The target is the protein with UniProt accession Q56419, modelled with this sequence: MEGRTLEEVQEEVFKRHGVLVPKKELEDLAKALEEAGLLLTEKVEARLKEEEEKLKRERPMRLAGLSYPEGEREARAFLEAFRASYPGEGEEARVLLMPHLEPSRVPEVYGAALAALEKTPPPERIYLVGVAHRPLKEKAAALPVPFQTPFGPALPDLPALQALDALLPFELFNTPLAFREEHSLELPLFFLKGRFPEARVLPLLVARRSPELGEALKVVLRDFPGLLVLAVDLSHVGPRFGDTPLTRTLAEEARRRDLGFLERLAEGEPEAALAFLGANPTRIDGVEVVASLLPLLRERKGKVLAHRLDLEAPTLSAVGAGTLVL

The starting design is a four-helix minibinder of 104 residues: SMEEKIRELAEKLAKLAQELAELAAQGEDPEELEKKMEEFIRVFLELYELDREKDNPEAEYWLEMTIELVWEFLDAFREGNVEDAVELLMYIAEAAEKLAEALD

In silico complex, binder last:
């Protein structure tokens, strides 16, 4: 008897985390894979090759009809409804932190972002920095193609992207497939393109902290001024993320942690914000983005406009979302 | 050490994810595929329940990505998206391999 059986491990995980993967489900999954296997693998490989070639020309909508309306008229009404969900006024942003969580889950947080955009002069370009949810070949990546939206294509700022690529010690245009389903760019872009239809975009993903990216962006932003958007979520708590089931105490701790992080960013102290998280053992989605962009966040003061810890009762888990202007 | 256990589980998980994709691609052994799937989930759950090491940011990053990818894999299957499930095995193998590399 060398190790624990599946049943033994599963019992311990269920006791501590409330998570269960029934054996029947595993049997059904194995059968489905077996029945489709040979044809399925060839089909997947062919599909990936086909989609990668398409991504060299454009990035299509993946969430239209799911997270936001496909039609332009309905999309504009959707934006207005989200703005109305936040009764406050915004402030001008040179840097905007906003979520990429499902918009219907945190409508007032997206509404606060729209309020900030109302106070922000239309930028020539938007540096949109999301979080890679697929492996990248490098620490960061960009995709220099139009991103489709219900408001028309968001066009890439090719000169700024090329200047950024030239300053990095790695090729910036390195993992097109990672952009295929990346909601951390698509969801914020819907709101940004709807508000700034003429702005060009630098669609960027961060996988792992890259000090080189922040230093290069500081140089590029001097020559190509624009709005910097950090499209990041905050605390991730509960079994979906490897934690114990959410309790009221854990939720209150997560909220305090999110707000402490945001407030330190708002004071122009991004290193202190990161150190604050190191003392508090909750996962935050945007840490790699903030750690990469320190030169752009230092000494830039601002305001927290909104925060919500979105509770997902069926999974006993939660995700924090916030809106910060600097 | 905890790091050594995480590294060993990550290496095993990466290998199992790759073998599941290869067995599905080669077809023809339903008992072996079921056995590999059970072992894959067992190894994942062992990795999932371990305490996180906070002084290795690269390992922490890859561990978090691996966990999320496995949950996406199960969600894809529960939704009937078997093509997505196979694709996710490829990403899981890559992420778990990177986790093991980050731990030496």
């Amino acid at each position: 008897m060398e190790g624990r059986t599946l049943e033994e491990v599963q019992e311990e995980v269920f006791k501590r985390h409330g998570v269960l993967v029934p054996k029947k489900e595993l049997e059904d999954l194995a059968k489905a894979l077996e029945e489709a296997g040979l044809l399925l693998t060839e089909k997947v490989e062919a599909r990936l090759k086909e989609e990668e070639e398409k991504l060299k020309r454009e990035r299509p909508m993946r969430l239209a009809g799911l997270s936001y309306p496909e039609g332009e008229r309905e999309a504009r009404a959707f934006l207005e409804a989200f703005r109305a969900s936040y009764p406050g006024e915004g402030e001008e942003a040179r840097v905007l932190l906003m979520p990429h969580l499902e918009p219907s889950r945190v409508p007032e947080v997206y509404g606060a972002a729209l309020a900030a955009l109302e106070k922000t002069p239309p930028p020539e370009r938007i540096y949109l920095v999301g979080v890679a949810h697929r492996p990248l070949k490098e620490k960061a990546a960009a995709l220099p193609v139009p991103f489709q939206t219900p408001f028309g294509p968001a066009l890439p700022d090719l000169p700024a992207l090329q200047a950024l690529d030239a300053l990095l010690p790695f090729e910036l245009f390195n993992t097109p497939l990672a952009f295929r389903e990346e909601h951390s760019l698509e969801l914020p872009l819907f709101f940004l393109k709807g508000r700034f239809p003429e702005a060009r975009v630098l669609p960027l993903l961060v996988a792992r902290r890259s000090p080189e990216l922040g230093e290069a962006l500081k140089v590029v932003l001097r020559d190509f001024p624009g709005l910097l958007v950090l499209a990041v979520d905050l605390s991730h708590v509960g079994p979906r993320f490897g934690d114990t089931p959410l309790t009221r105490t854990l939720a209150e701790e997560a909220r305090r942690r999110d707000l402490g992080f945001l407030e330190r960013l708002a004071e122009g102290e991004p290193e202190a914000a990161l150190a604050f998280l190191g003392a508090n053992p909750t996962r935050i989605d945007g840490v790699e983005v903030v750690a990469s962009l320190l030169p752009l966040l230092r000494e830039r003061k601002g305001k927290v406009l909104a925060h919500r810890l979105d509770l997902e009762a069926p999974t006993l888990s939660a995700v924090g979302a916030g809106t910060l202007v600097l | 050490s905890m790091e050594e256990k995480i590294r060993e589980l990550a290496e095993k998980l990466a290998k199992l994810a790759q073998e599941l994709a290869e067995l599905a691609a080669q077809g023809e052994d339903p008992e072996e595929l079921e056995k590999k799937m059970e072992e894959f989930i067992r190894v994942f759950l062992e990795l999932y329940e371990l305490d996180r090491e906070k002084d290795n940011p690269e390992a922490e990053y890859w561990l978090e990505m691996t966990i999320e990818l496995v949950w996406e894999f199960l969600d894809a299957f529960r939704e009937g998206n078997v093509e997505d499930a196979v694709e996710l095995l490829m990403y899981i193998a890559e992420a778990a391999e990177k986790l093991a590399e980050a731990l030496d």

The site has a helical part and a loop part. The target's N-terminal helical region offers hydrophobic side chains, including Leu6, Val13, Leu26, Leu29, Leu33 and Leu40, alongside the acidic Glu25, Glu27 and Glu34. The target's loops supply Pro135, Pro239, Phe241 and several arginines, including Arg134, Arg208, Arg240 and Arg283. The binder meets this surface mainly through helices 2, 3 and 4. All structures and binding outcomes here are predictions from a modelled interface, not measurements.

In step 1, the predicted grip of the p.Phe44Tyr/p.Glu60Asp/p.Glu64Gln/p.Ile67Val/p.Lys98Arg variant on the target tightens relative to the starting design. In binder helix 3, Glu64 lies against target Arg283 and forms a salt bridge with it, whereas Gln64 hydrogen-bonds to the backbone of target Phe241. In helix 4, Lys98 has no lasting partner, while Arg98 reaches the backbone of target Leu136, although it also approaches the like charge of target Arg208. Binder positions 44 and 60 make no consistent contact in either form, and position 67 only grazes the target. Binder Glu68 and Trp71 gain contacts with target Phe241 and Pro239, respectively. Amide and guanidinium groups are good donors for exposed loop carbonyls, which may explain the gain, but no single change can be credited. All five are carried forward.

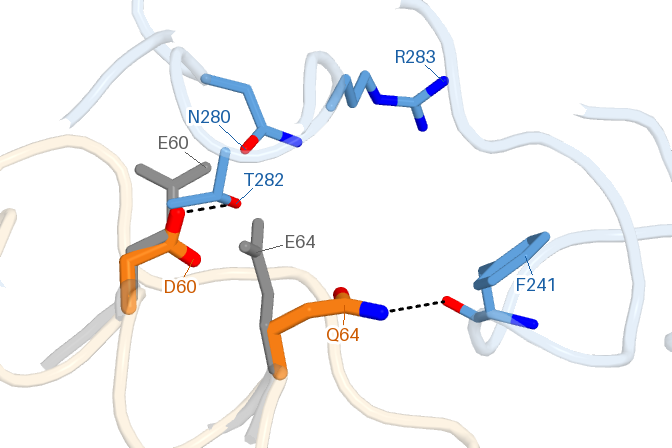
The changes p.Glu64Gln/p.Glu60Asp are shown with old side chains in gray, new ones in orange, and target Phe241, Asn280, Thr282 and Arg283 in blue. Throughout, dashed lines are the polar contacts of just the one model drawn; only those that persist from model to model count as bonds in the text.

In step 2, predicted binding after p.Leu33Ile is about the same as for the best design so far. At this helix 2 position, leucine and isoleucine both rest against target Ala30, Leu33 and Glu34, so the patch appears to accept either branching pattern. Elsewhere, binder Leu23 gains contacts around target Leu38, while binder Phe73 loses its contact with target Leu29. The change is not kept.

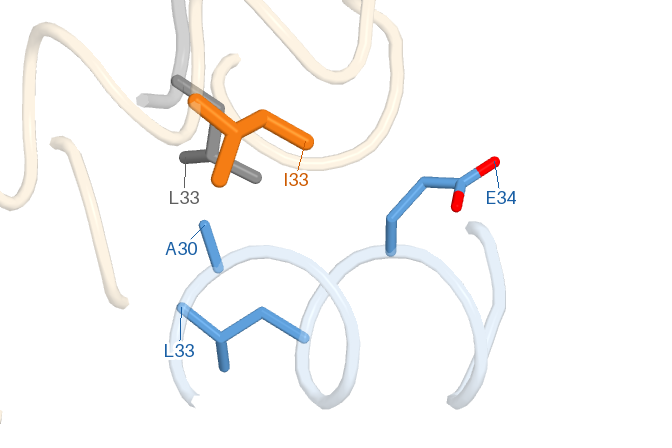
The change p.Leu33Ile is shown with target Ala30, Leu33 and Glu34.

In step 3, modelled binding after p.Met37Leu is on par with that of the best design so far. Met37, in binder helix 2, lies against target Leu29 and Ala30, and Leu37 keeps both partners and adds target Leu26. The added contact brings no evident benefit, perhaps because either nonpolar side chain covers this hydrophobic surface adequately. The change is not adopted.

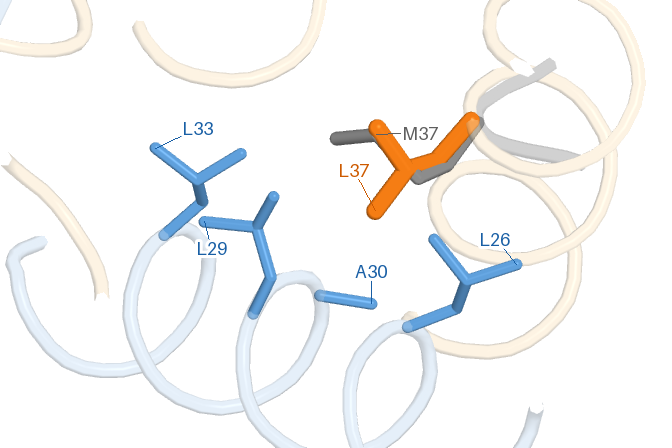
The change p.Met37Leu is shown with target Leu26, Leu29, Ala30 and Leu33.

In step 4, the computed grip of the p.Ala25Gly/p.Glu28Ser/p.Arg42Lys variant probably loosens. In binder helix 1, Ala25 touches target Thr41, whereas Gly25 makes a main-chain hydrogen bond with target Leu39. Binder loop position 28 only brushes target Glu34 in either form. In helix 2, Arg42 lies along target Thr5 and Leu6, but Lys42 meets target Met1 instead. Binder Glu46 also loses target Val9, and binder Tyr48 trades its hydrogen bond to the target's Pro239 backbone for others. Poorer seating of helix 2 may be responsible, though the three changes cannot be separated here. The variant is set aside.

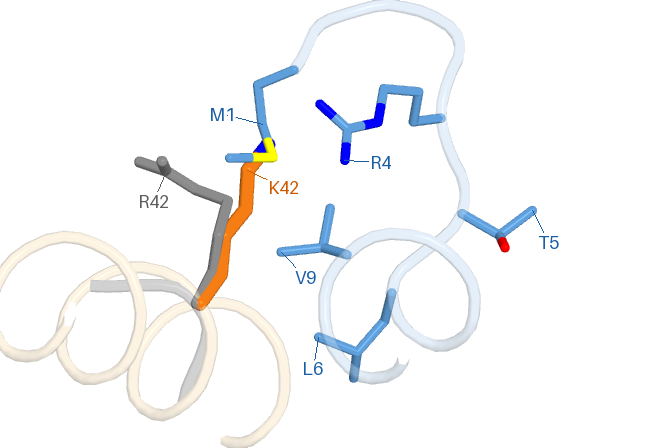
The change p.Arg42Lys is shown with target Met1, Arg4, Thr5, Leu6 and Val9.

In step 5, binding after p.Arg78His is predicted to be weaker. Arg78, in binder helix 3, lies against target Glu25 and forms a salt bridge with it, while His78 makes only a hydrogen bond to that residue. Histidine is shorter and mostly uncharged at neutral pH, so it is plausibly a poorer partner for the carboxylate. The salt bridge between binder Glu38 and target Lys23 also disappears. The binder keeps Arg78.

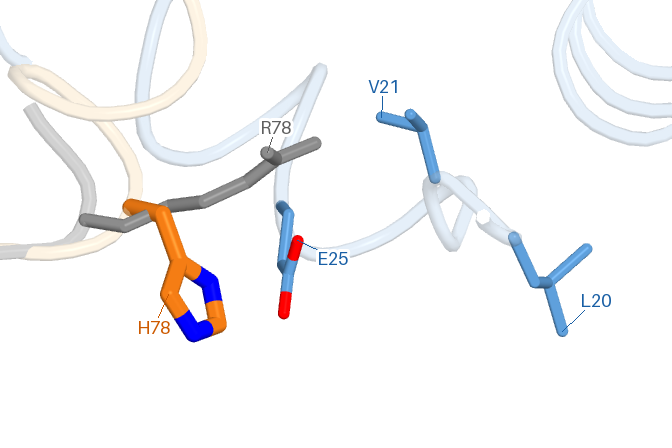
The change p.Arg78His is shown with target Leu20, Val21 and Glu25.

In step 6, expected binding after p.Ala25Gly alone is better than that of the best design so far. The contact between binder Ala25 and target Thr41 gives way to a hydrogen bond between the backbones of binder Gly25 and target Leu38. Removing the methyl group may let the end of helix 1 settle more favorably against this target loop. The result suggests that the probable loss in step 4 arises from the accompanying changes or from their combination with glycine. Gly25 is carried forward.

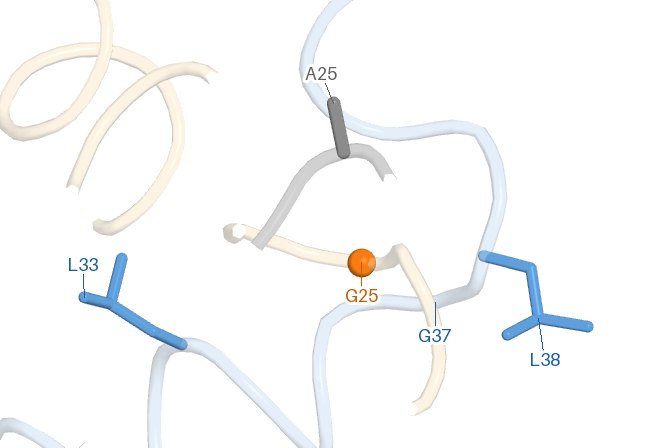
The change p.Ala25Gly is shown with target Leu33, Gly37 and Leu38, with the old binder laid onto the new pose.

In step 7, the predicted grip of the p.Glu68Thr variant loosens greatly. Glu68, in the middle of binder helix 3, rests against target Phe241. With threonine, the binder cannot be placed reliably on the target, so there are no new contacts to interpret. A short, β-branched residue may fail to reach the loop, remove a charge suited to the nearby target arginines, or destabilize the helix, but the cause remains uncertain. Glu68 stays.

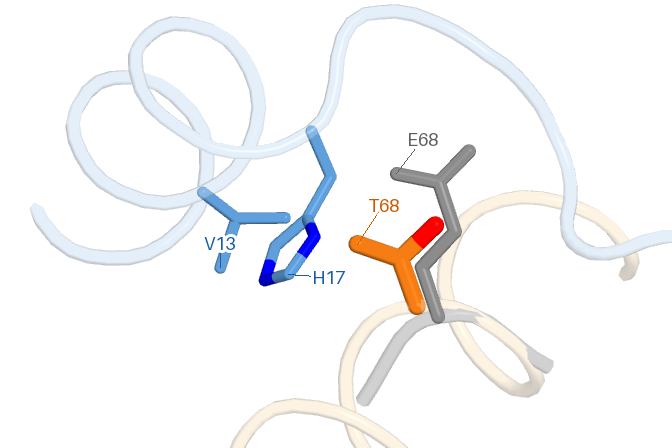
The change p.Glu68Thr is shown with target Val13 and His17, with the old binder laid onto the new pose.

In step 8, modelled binding after p.Glu28Ser/p.Tyr44Phe/p.Asp84Lys is essentially unchanged. Binder position 28 still only skims target Glu34, and position 44 has no regular partner with or without its hydroxyl. In helix 4, Asp84 makes no lasting contact, whereas Lys84 forms a salt bridge with target Glu181 but sits near target Arg134 and Arg180. Attraction and repulsion may roughly cancel in this patch of mixed charge. None of the changes is kept.

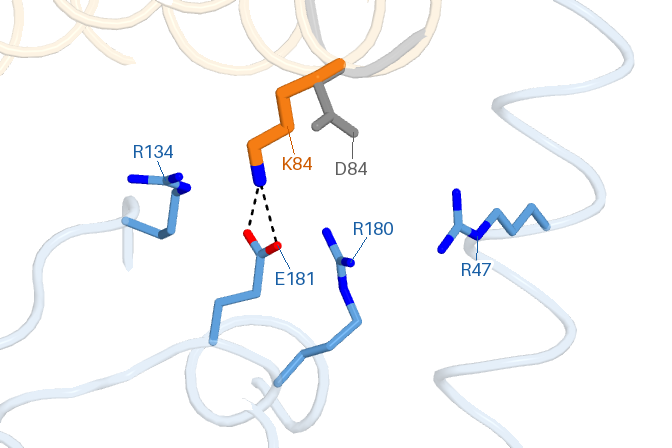
The change p.Asp84Lys is shown with target Arg47, Arg134, Arg180 and Glu181.

In step 9, computed binding after p.Gln26Asp/p.Tyr44Phe/p.Val67Ile/p.Asp84Lys is on par with that of the best design so far. Binder loop residue 26 makes only glancing contact with target Leu38, whether amide or acid. Binder Ile67, like Val67, stays at the fringe of the target loop around Gly242, and binder Phe44 remains unengaged. Binder Lys84 meets the same mixture of charges as before. Marginal contacts and offsetting charges are consistent with the level outcome, and the variant is dropped.

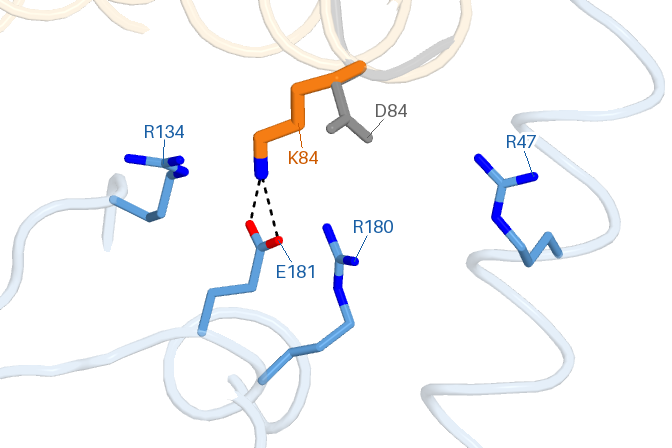
Target Arg47, Arg134, Arg180 and Glu181 are drawn around the change p.Asp84Lys.

In step 10, the predicted grip of the p.Gln26Asp/p.Tyr44Phe/p.Asp84Lys variant neither tightens nor loosens. The three changed binder residues behave as in step 9. Because the two variants differ only at binder position 67, valine and isoleucine appear interchangeable there in this background. The best design so far stands.

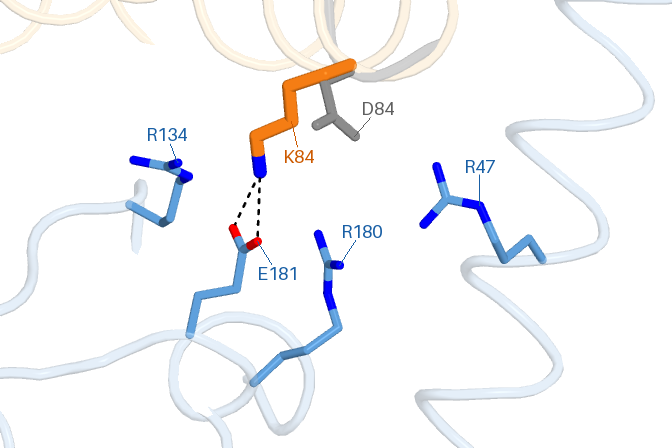
The change p.Asp84Lys appears beside target Arg47, Arg134, Arg180 and Glu181.

In step 11, binding after p.Asp84Lys/p.Leu88Met is expected to be about the same. In binder helix 4, Leu88 scarcely reaches target Arg134, while the longer, more flexible Met88 lies against it. Binder Lys84 again pairs with target Glu181 close to the two arginines, and binder Arg78 loses its close packing with target Glu25. The methionine contact yields no net gain in this combination, and neither change is retained.

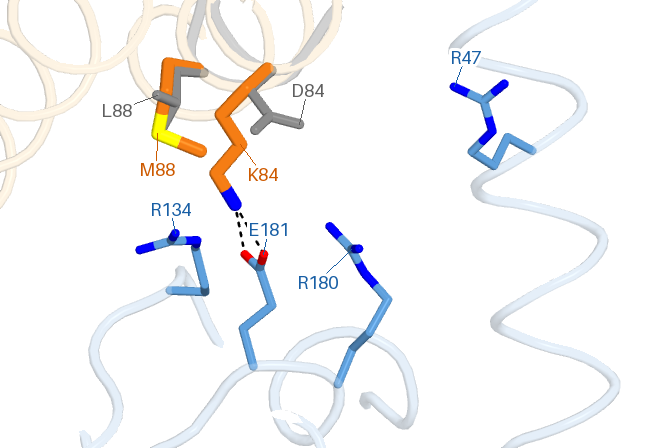
The changes p.Asp84Lys/p.Leu88Met are shown with target Arg47, Arg134, Arg180 and Glu181.

In step 12, predicted binding after p.Glu31Asp/p.Glu34Lys/p.Met37Leu/p.Arg42Lys/p.Val67Ile is slightly better than that of the best design so far. In binder helix 2, Glu34 faces the like charge of target Glu27, and Lys34 turns that encounter into a salt bridge. Binder Leu37 adds target Ala30 to the existing contact with target Leu29, and binder Ile67 now sits against target Phe241 and Gly242. Binder Lys42 preserves the arginine's hydrogen bond to the target's Arg4 backbone and its contacts with target Thr5 and Leu6, while position 31 stays unengaged. The charge reversal is a plausible source of the gain, since Leu37 and Ile67 make no difference in earlier steps, but it is not tested alone. All five changes are carried forward.

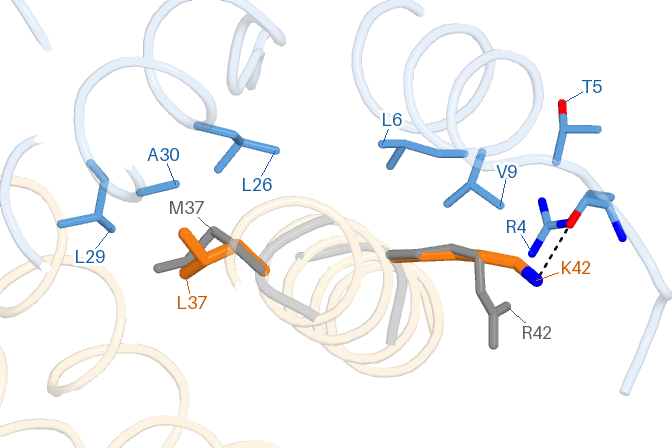
The changes p.Arg42Lys/p.Met37Leu are shown with target Arg4, Thr5, Leu6, Val9, Leu26, Leu29 and Ala30.

In step 13, the modelled grip of the p.Lys12Glu/p.Lys42Ile/p.Val82Leu variant holds level. Binder Ile42 cannot hydrogen-bond through its side chain to target Arg4, but it keeps target Thr5 and Leu6 and adds Val9, so hydrophobic contact may compensate. In helix 4, Leu82 touches target Ala32 where Val82 touches target Leu33. In helix 1, Lys12 has no stable partner and Glu12 only grazes target Met1. These changes are not kept.

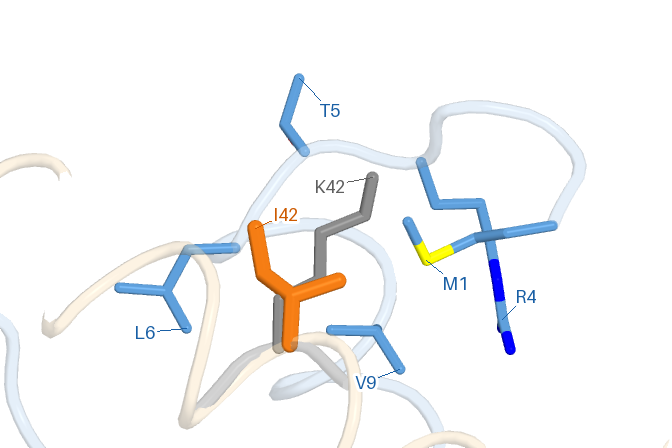
The change p.Lys42Ile is shown with target Met1, Arg4, Thr5, Leu6 and Val9.

In step 14, computed binding after p.Trp71Glu is weaker. Trp71, in binder helix 3, covers target Pro239 and Arg240 and hydrogen-bonds to the latter's backbone. Glu71 still touches target Arg240 but forms no salt bridge with it, and it loses both the proline contact and the hydrogen bond. This loop seems better served by a broad ring with an NH donor than by an opposite charge. Trp71 is retained.

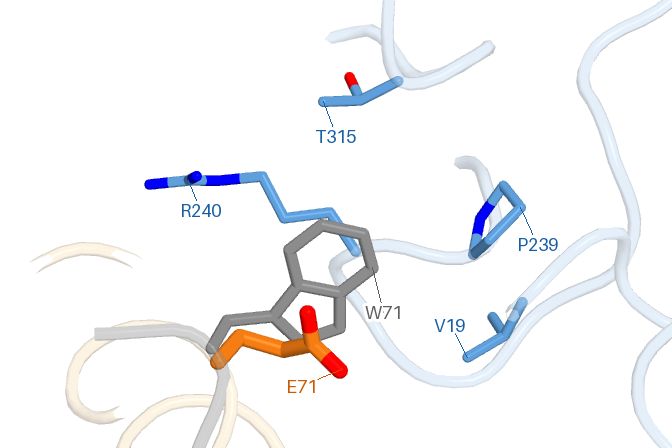
The change p.Trp71Glu is shown with target Val19, Pro239, Arg240 and Thr315.

The best design overall comes from step 12 and builds on steps 1 and 6, with position 67 back at its original isoleucine. Its interface is modelled with confidence, and it is predicted to bind far better than the starting design. Its sequence is: SMEEKIRELAEKLAKLAQELAELAGQGEDPDELKKKLEEFIKVYLELYELDREKDNPEADYWLQMTIELVWEFLDAFREGNVEDAVELLMYIAEAAERLAEALD

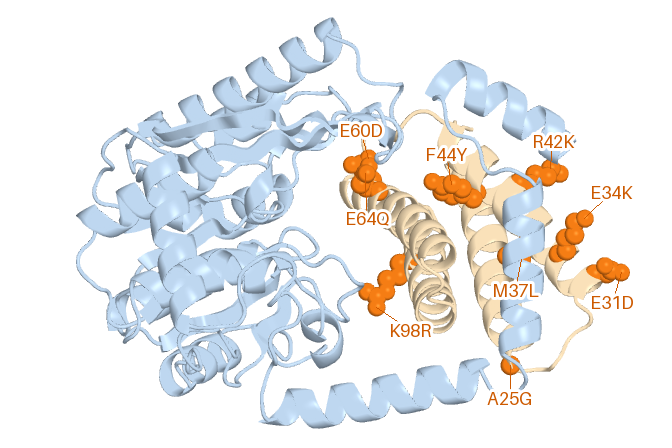
The whole final complex is shown with the target in pale blue, the binder in pale orange, and the side chains that differ from the start as orange spheres.

For this target, the predictions favor a binder whose helix 3 fits closely against the target loop from Pro239 to Gly242, with tryptophan at binder position 71 and glutamate at 68. They also favor a long cation at 78 for target Glu25, and glycine at 25 for backbone pairing with target Leu38 or Leu39. Single changes support each of these preferences. An amide at 64 for the target's Phe241 backbone and a lysine at 34 opposite target Glu27 are favored only as parts of combinations.

Binder positions 33 and 37 suit medium-sized nonpolar side chains, with little preference among those tried. Binder Ile41, Leu45, Tyr48, Phe73 and Phe77 cover the target's helical region, and binder Trp62, Met65 and Tyr91 surround target Pro135, although none of these is varied. The predictions argue against threonine at 68 above all, and against glutamate at 71 and histidine at 78. They show no benefit in any variant with lysine at 84, where the new salt bridge comes with like charges nearby.